Shaping a nanobody against a DUF4376 domain-containing protein

The surface this nanobody covers on its target, a DUF4376 domain-containing protein, consists of a helical face with aromatic, polar and charged side chains, a neighbouring strand and loop, and the lysine that ends the chain. All structures here, and whether each mutation helps or harms binding, come from computation and have not been checked by experiment.

Target sequence: MKYFIDKNDNNQIYAYEDEVSDEQIKTGLTPISEEEFNSLINPPKSEEELLNEAKELKINEINTKKENILNGGFSFKGKIYQSSNEDQLRINGAVTNALVNPNLIPYIDWIALDNSTTRFSVDEFKLFASSMAYFVQETIFKASALKEKARNAQSKEELDLIVWESEK

Starting nanobody: QLQLVESGGGLVQPGGSLRLSCEASGFPFIIFILGWYRQAPGKQRELVAFIEGDDDAKYADSVKGRFTISRDNAKNTVYLQMNSLRPEDTAIYYCAARPPYRGFDDNYWGKGTPVTVSS

Folding the sequences together gives this model.
């Protein structure tokens, strides 16, 4: 392949097969290398573009870590309890029932991640539900803070310092 | 902004008593585990006591029967009543707070209040 640019026609680029004679090539073209031709049709990314791609990857990492933590269970009084969206809804439903029927619910049994059963008093279950809610909110806001740091980073080196443990 | 502010430290004779206070702000106090740690010169910080909920208190063996941790949720304050003080209790005492899903190594800390037990 022989590659050319027409500097007199809006830098239009041309490619000819090697068998094409010089007389068959449009006049007034400037020859360019294959490397120059490839750079024109598929320009290398700028430092700004590379940084923005790195930011997007970092933000995706943070979101994935957030979801893994939210679904990974939470600890309460020495046991780990399931914390998926469904589990959160079930906990919220149970505490709502206890609040609506304050003297009709003597205790609330809950299955821990290890399949053991915890018998909560109503007051203990309220603390359990509040702890779950705080765990969720703390996790969401930590992810938000880390993503803001990633958006504001001025270099890949700054991005590399942003890890889940770097925010409290 | 989370803050823990200790007070009540000082100089006391052996056998004496002190009451430490820690006023907390910037977090839902009622769900947090509150505690006291201490650090003597040249030693690592060690757990003294913690309290989960209103009545679930635990103590280091070295202070059991002499120290009492308590909390006042209306005042967002945790206390350490220290009785029968010994020279070995000399340390900087730190208030600590953590949500129940964090371990002992992941506390928020106060600045500390010094306690000296000496004749």
């Amino acid at each position: 392949m022989k590659y050319f640019i027409d500097k007199n026609d809006n830098n239009q680029i041309y490619a000819y097969e090697d068998e094409v004679s010089d007389e068959q090539i449009k006049t007034g073209l400037t020859p360019i290398s294959e490397e120059e031709f490839n750079s024109l049709i598929n320009p290398p990314k700028s430092e700004e573009e590379l940084l923005n791609e790195a930011k997007e990857l970092k933000i995706n990492e943070i979101n994935t870590k957030k979801e893994n933590i939210l679904n990974g269970g939470f600890s309460f009084k020495g046991k780990i309890y399931q914390s998926s969206n469904e589990d959160q809804l079930r906990i919220n439903g149970a505490v709502t029932n206890a609040l609506v029927n304050p003297n009709l619910i003597p205790y609330i049994d809950w299955i821990a991640l290890d399949n053991s059963t915890t018998r909560f008093s109503v007051d203990e279950f309220k603390l359990f539900a509040s702890s779950m809610a705080y765990f969720v909110q703390e996790t969401i806001f930590k992810a938000s803070a880390l993503k803001e740091k990633a958006r504001n980073a001025q270099s890949k080196e700054e991005l590399d310092l942003i890890v889940w443990e770097s925010e409290k | 902004q989370l803050q823990l502010v200790e007070s009540g430290g000082g100089l006391v004779q052996p056998g004496g008593s002190l009451r430490l206070s820690c006023e907390a702000s910037g977090f839902p106090f009622i769900i947090f585990i509150l505690g006291w740690y201490r650090q003597a010169p040249g030693k690592q910080r060690e757990l003294v006591a913690f309290i989960e909920g209103d009545d679930d208190a635990k103590y280091a063996d070295s202070v059991k029967g002499r120290f009492t941790i308590s909390r006042d949720n209306a005042k967002n304050t945790v206390y350490l009543q220290m009785n029968s003080l010994r020279p070995e209790d000399t340390a900087i005492y730190y208030c600590a707070a953590r949500p129940p899903y964090r371990g002992f190594d992941d506390n928020y800390w106060g600045k500390g209040t010094p306690v000296t037990v000496s004749s």

Residues are numbered sequentially along each chain, not by an antibody scheme. Each design makes one mutation in the parent sequence, meaning the best nanobody so far.

1. What does D56W do in CDR2? Predicted binding is stronger. The aspartate has no stable partner, whereas tryptophan lies against target loop residues K77 and G78. The surface buried by its ring probably outweighs two losses, binder I30's contact with target L127 and binder N107's backbone hydrogen bond to target K168. D56W enters the parent sequence.

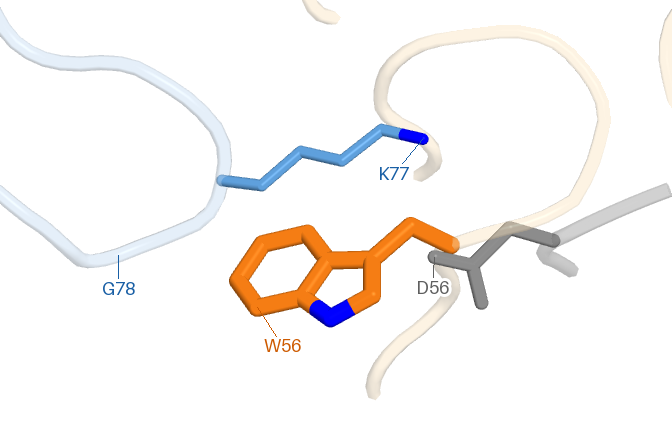
D56W beside target K77 and G78, with the old side chain gray, the new one orange and target residues blue. Dashes in these pictures mark polar contacts in a single prediction; the text counts only contacts that most of the models share.

2. Does Y108F, which removes a hydroxyl from CDR3, matter? The design is about level by the score, and Y108 stays. Tyrosine only grazes target K168 and phenylalanine has no lasting contact, so the hydroxyl seems to contribute little. Binder I30 regains target L127 without evident benefit.

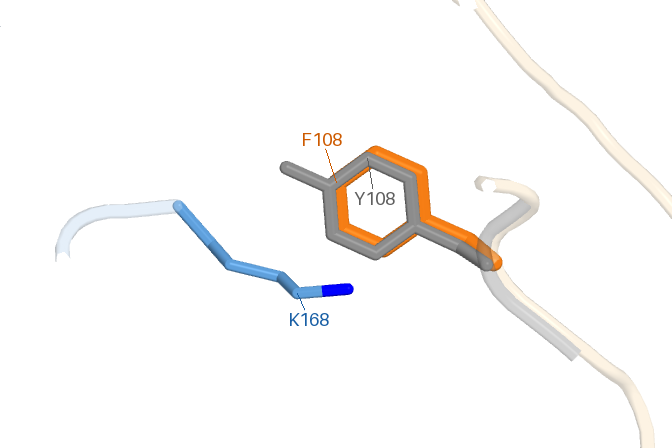
Y108F with target K168.

3. How does N107S fare next door? The modelled interaction gets stronger, and the mutation is kept. Asparagine merely brushes target K168, while serine makes a backbone hydrogen bond to it. Binder R102 also no longer sits near that lysine's like charge. The smaller residue may let CDR3 settle more comfortably.

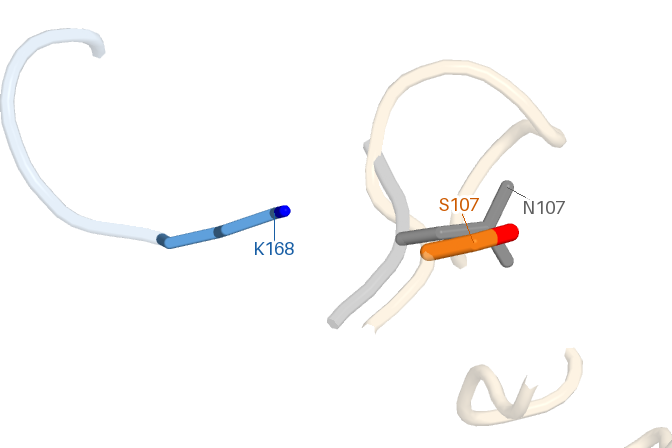
N107S with target K168.

4. What happens when I31E puts a charge in CDR1? Predicted binding is far weaker, so I31 remains. Isoleucine rests on target S130, S131 and Y134, but the glutamate design cannot be placed reliably on the target. Burying a carboxylate against these uncharged residues is probably costly.

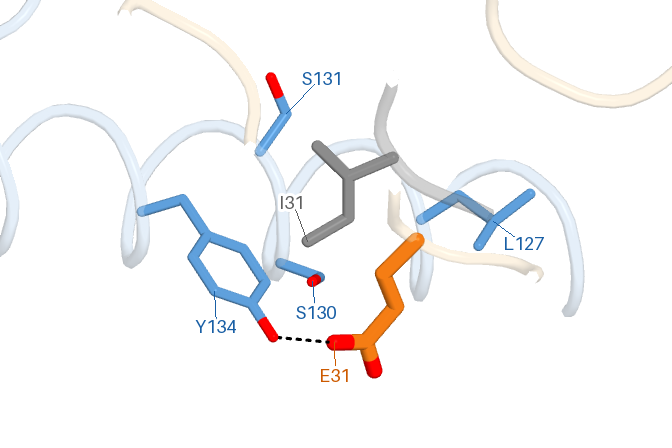
I31E with target L127, S130, S131 and Y134.

5. What comes of Y101G, which removes a CDR3 side chain? The design is superior by the score and becomes the parent sequence. Tyrosine contacts target Y134, F135 and E138, whereas glycine just skims F74, S75 and F135. Binder P100, however, gains target S131 and Y134, and binder I31 shifts from target S130 and S131 to L127. Glycine's small size or backbone freedom may help the neighbouring proline seat itself.

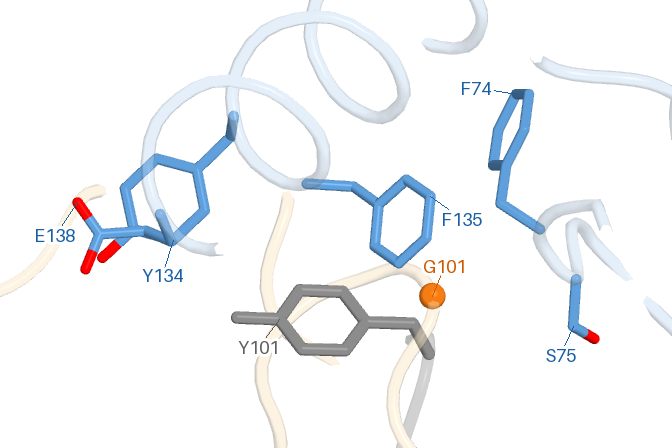
Y101G with target F74, S75, Y134, F135 and E138.

6. How does the same position respond to G101P? The modelled interaction gets much weaker, and glycine stays. Proline meets target F135, while binder R102 gains contact with target G73 and a hydrogen bond to the backbone of target G72. These additions apparently cannot offset the ring's bulk or its restriction of the loop.

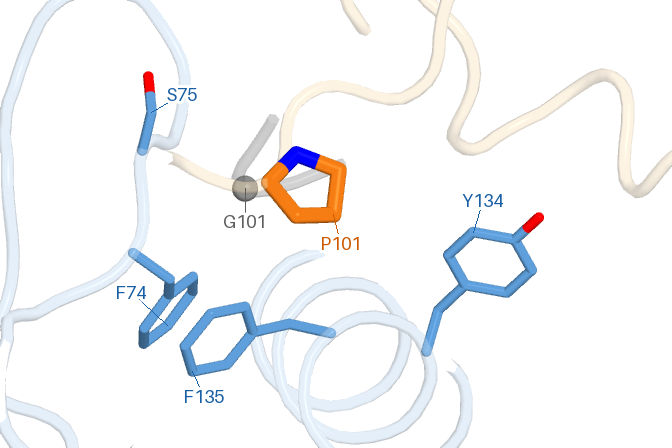
G101P with target F74, S75, Y134 and F135.

7. What about a long, positive side chain, with G101R? This design is far inferior by the score and is dropped. Arginine forms a salt bridge with target E138, and binder R102 reaches target G72 and I80. Yet binder P100 leaves target Y134, and binder S107 loses its hydrogen bond to target K168. Accommodating arginine seems to displace more useful contacts.

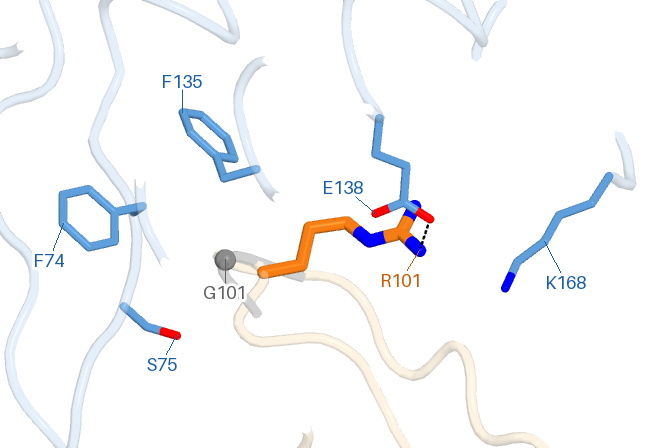
G101R with target F74, S75, F135, E138 and K168.

8. What is the effect of G53I in CDR2? Predicted binding is much weaker, and G53 is retained. Glycine lightly touches target K77 and L127, and with isoleucine no trustworthy arrangement of the complex emerges. A branched side chain may not fit between the target's loop and helix.

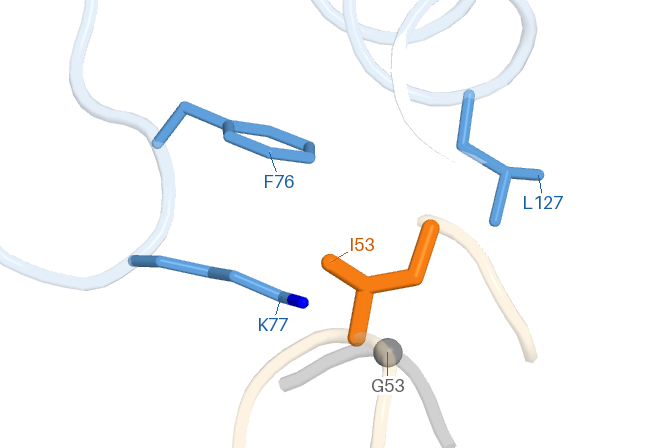
G53I with target F76, K77 and L127.

9. How does F32L, an aromatic-to-aliphatic mutation in CDR1, compare? By the score it is far inferior, so F32 stays. Phenylalanine lies against target Y134, while leucine finds no consistent partner. A new salt bridge from binder D106 to target K142 does not compensate, suggesting that the ring's reach and flat shape matter.

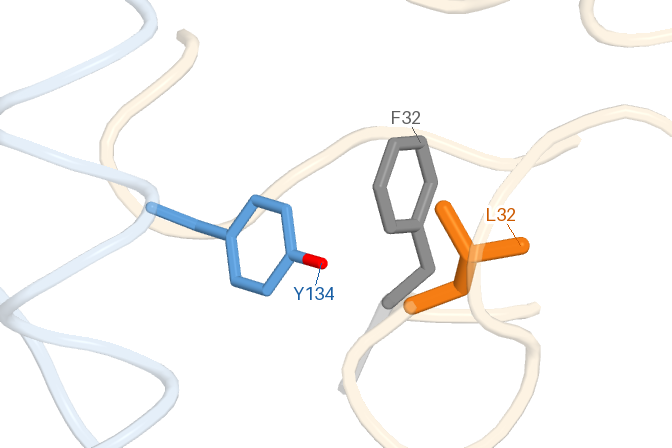
F32L with target Y134.

10. Where does D54L in CDR2 lead? Predicted binding is stronger, and the mutation is carried forward. Aspartate makes no persistent contact, but leucine settles on target L127. Binder I30 joins it there, and binder I31 regains target S131. The gain plausibly comes from a small hydrophobic cluster around the target's leucine.

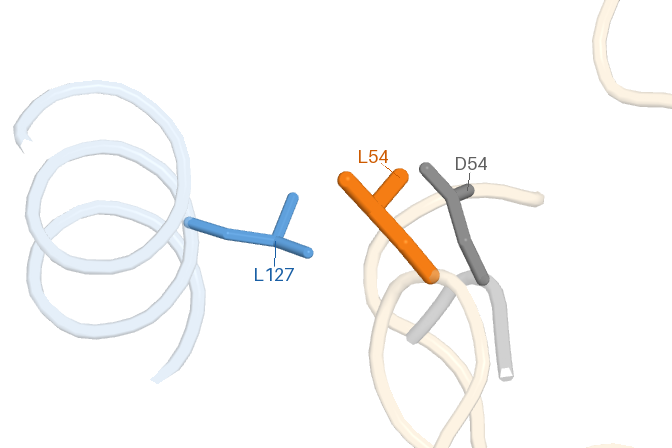
D54L with target L127.

11. What does E52W bring to the same loop? The modelled interaction gets far weaker, and the parent sequence stands. Glutamate fits against target F76 and K77 and hydrogen bonds to the latter's backbone. The tryptophan design has no dependable placement, perhaps because the ring is too large and cannot reproduce that bond.

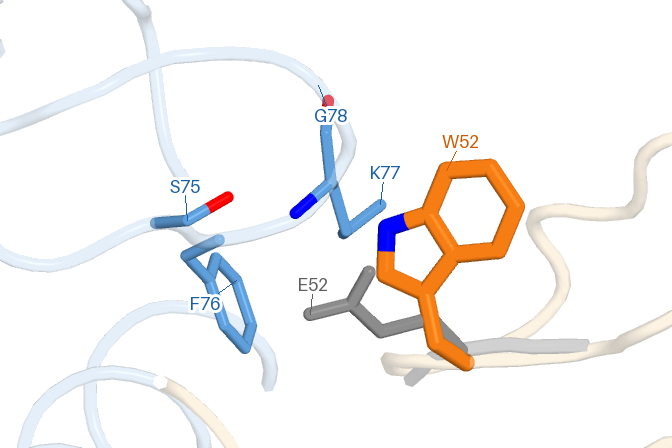
E52W laid onto the parent's pose, with target S75, F76, K77 and G78.

12. Does shortening a CDR1 side chain with I30V make a difference? Predicted binding is essentially unchanged, and I30 is kept. Both residues contact target L127, so isoleucine's extra carbon appears dispensable.

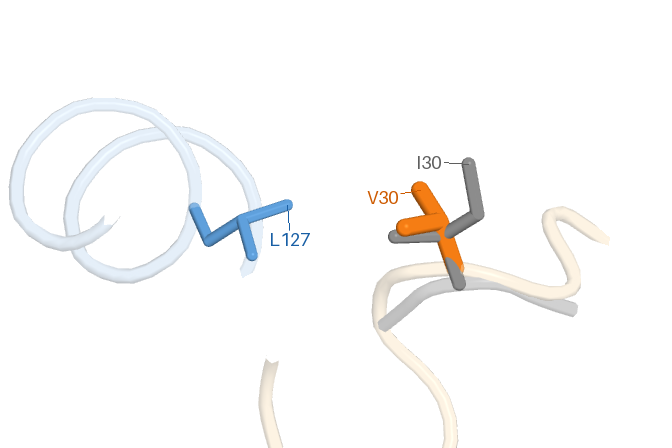
I30V with target L127.

13. How does P100K turn out in CDR3? It is much inferior by the score and is set aside. Proline nestles among target F74, S131 and Y134, whereas the lysine design yields no convincing bound structure. Lysine probably both loosens the loop and brings a charge into a largely aromatic site.

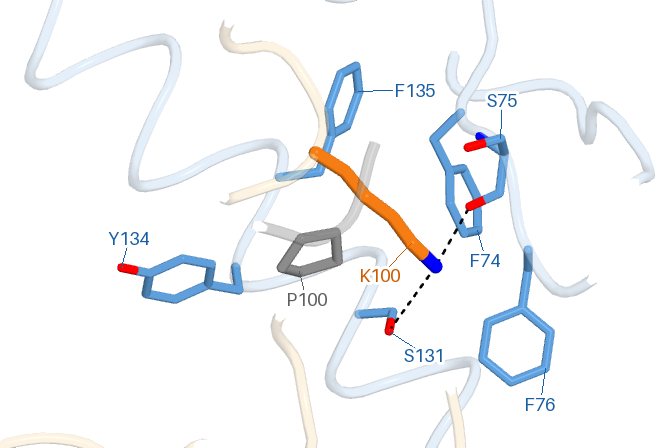
P100K with target F74, S75, F76, S131, Y134 and F135.

14. What follows from G101W? Predicted binding is far weaker, so G101 remains. Where glycine makes only light contact, tryptophan covers target S131, Y134, F135 and E138 and hydrogen bonds to E138, which also gains a salt bridge from binder R102. But binder P100 loses target F74 and S131, and binder E52 loses target F76. The large ring seems to make its contacts at their expense.

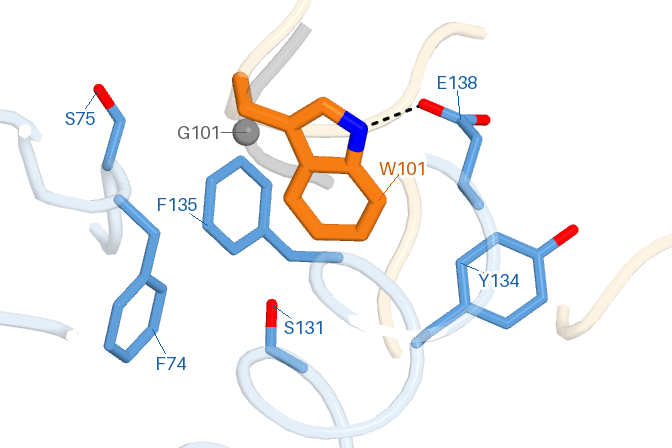
G101W with target F74, S75, S131, Y134, F135 and E138.

15. What does the added methyl group of S107T do? The modelled interaction stays about the same, and serine is retained. Either residue makes the backbone hydrogen bond to target K168, which may be why the exchange is neutral.

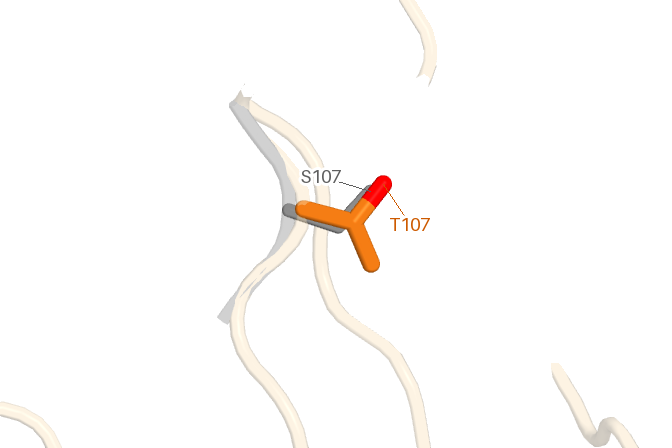
S107T, with no target residue near enough to draw.

16. How does CDR1 take P28D? The design is far inferior by the score, and P28 stays. Proline and aspartate both lie against target Y134, so the contacts do not explain the result. Lost loop rigidity or a charge beside the ring could be responsible.

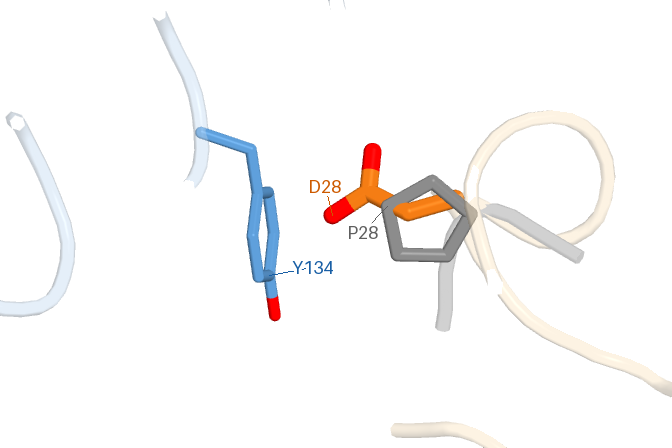
P28D with target Y134.

The best design overall is design 10, which combines D54L, D56W, Y101G and N107S. Its predicted binding is far stronger than that of the starting nanobody, and its interface is modelled with confidence.

Final nanobody: QLQLVESGGGLVQPGGSLRLSCEASGFPFIIFILGWYRQAPGKQRELVAFIEGLDWAKYADSVKGRFTISRDNAKNTVYLQMNSLRPEDTAIYYCAARPPGRGFDDSYWGKGTPVTVSS

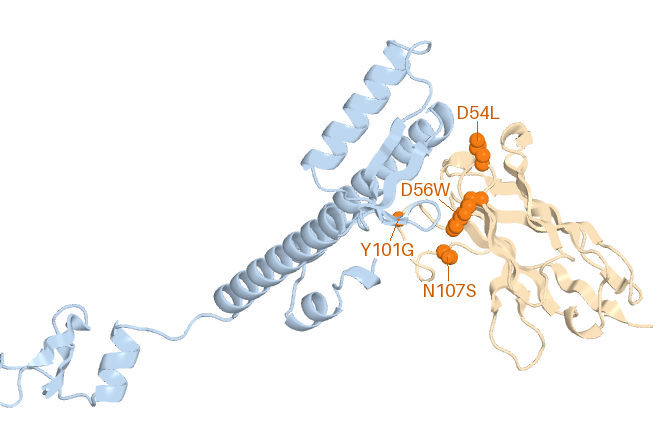
The whole final complex, with the target pale blue, the binder pale orange and side chains that differ from the start as orange spheres.

Against this target, the predictions favor a nonpolar cover for the helical face. Target Y134 is its centre, surrounded by binder P28, I31, F32 and P100, with proline preferred at 28 and 100, a hydrophobic side chain at 31 and an aromatic ring at 32. Target L127 is suited by leucine at binder position 54 and isoleucine or valine at 30. At the target's K77 loop, they favor the broad ring of binder W56 and the hydrogen bond from binder E52. Serine or threonine at binder position 107 supports the backbone hydrogen bond to target K168, and 108 accepts tyrosine or phenylalanine.

The predictions also favor glycine at binder positions 53 and 101. They argue against charges at 28, 31 and 100, a bulky ring at 52, and filling position 101 to reach target E138, since the contacts gained there come with poorer packing of binder P100.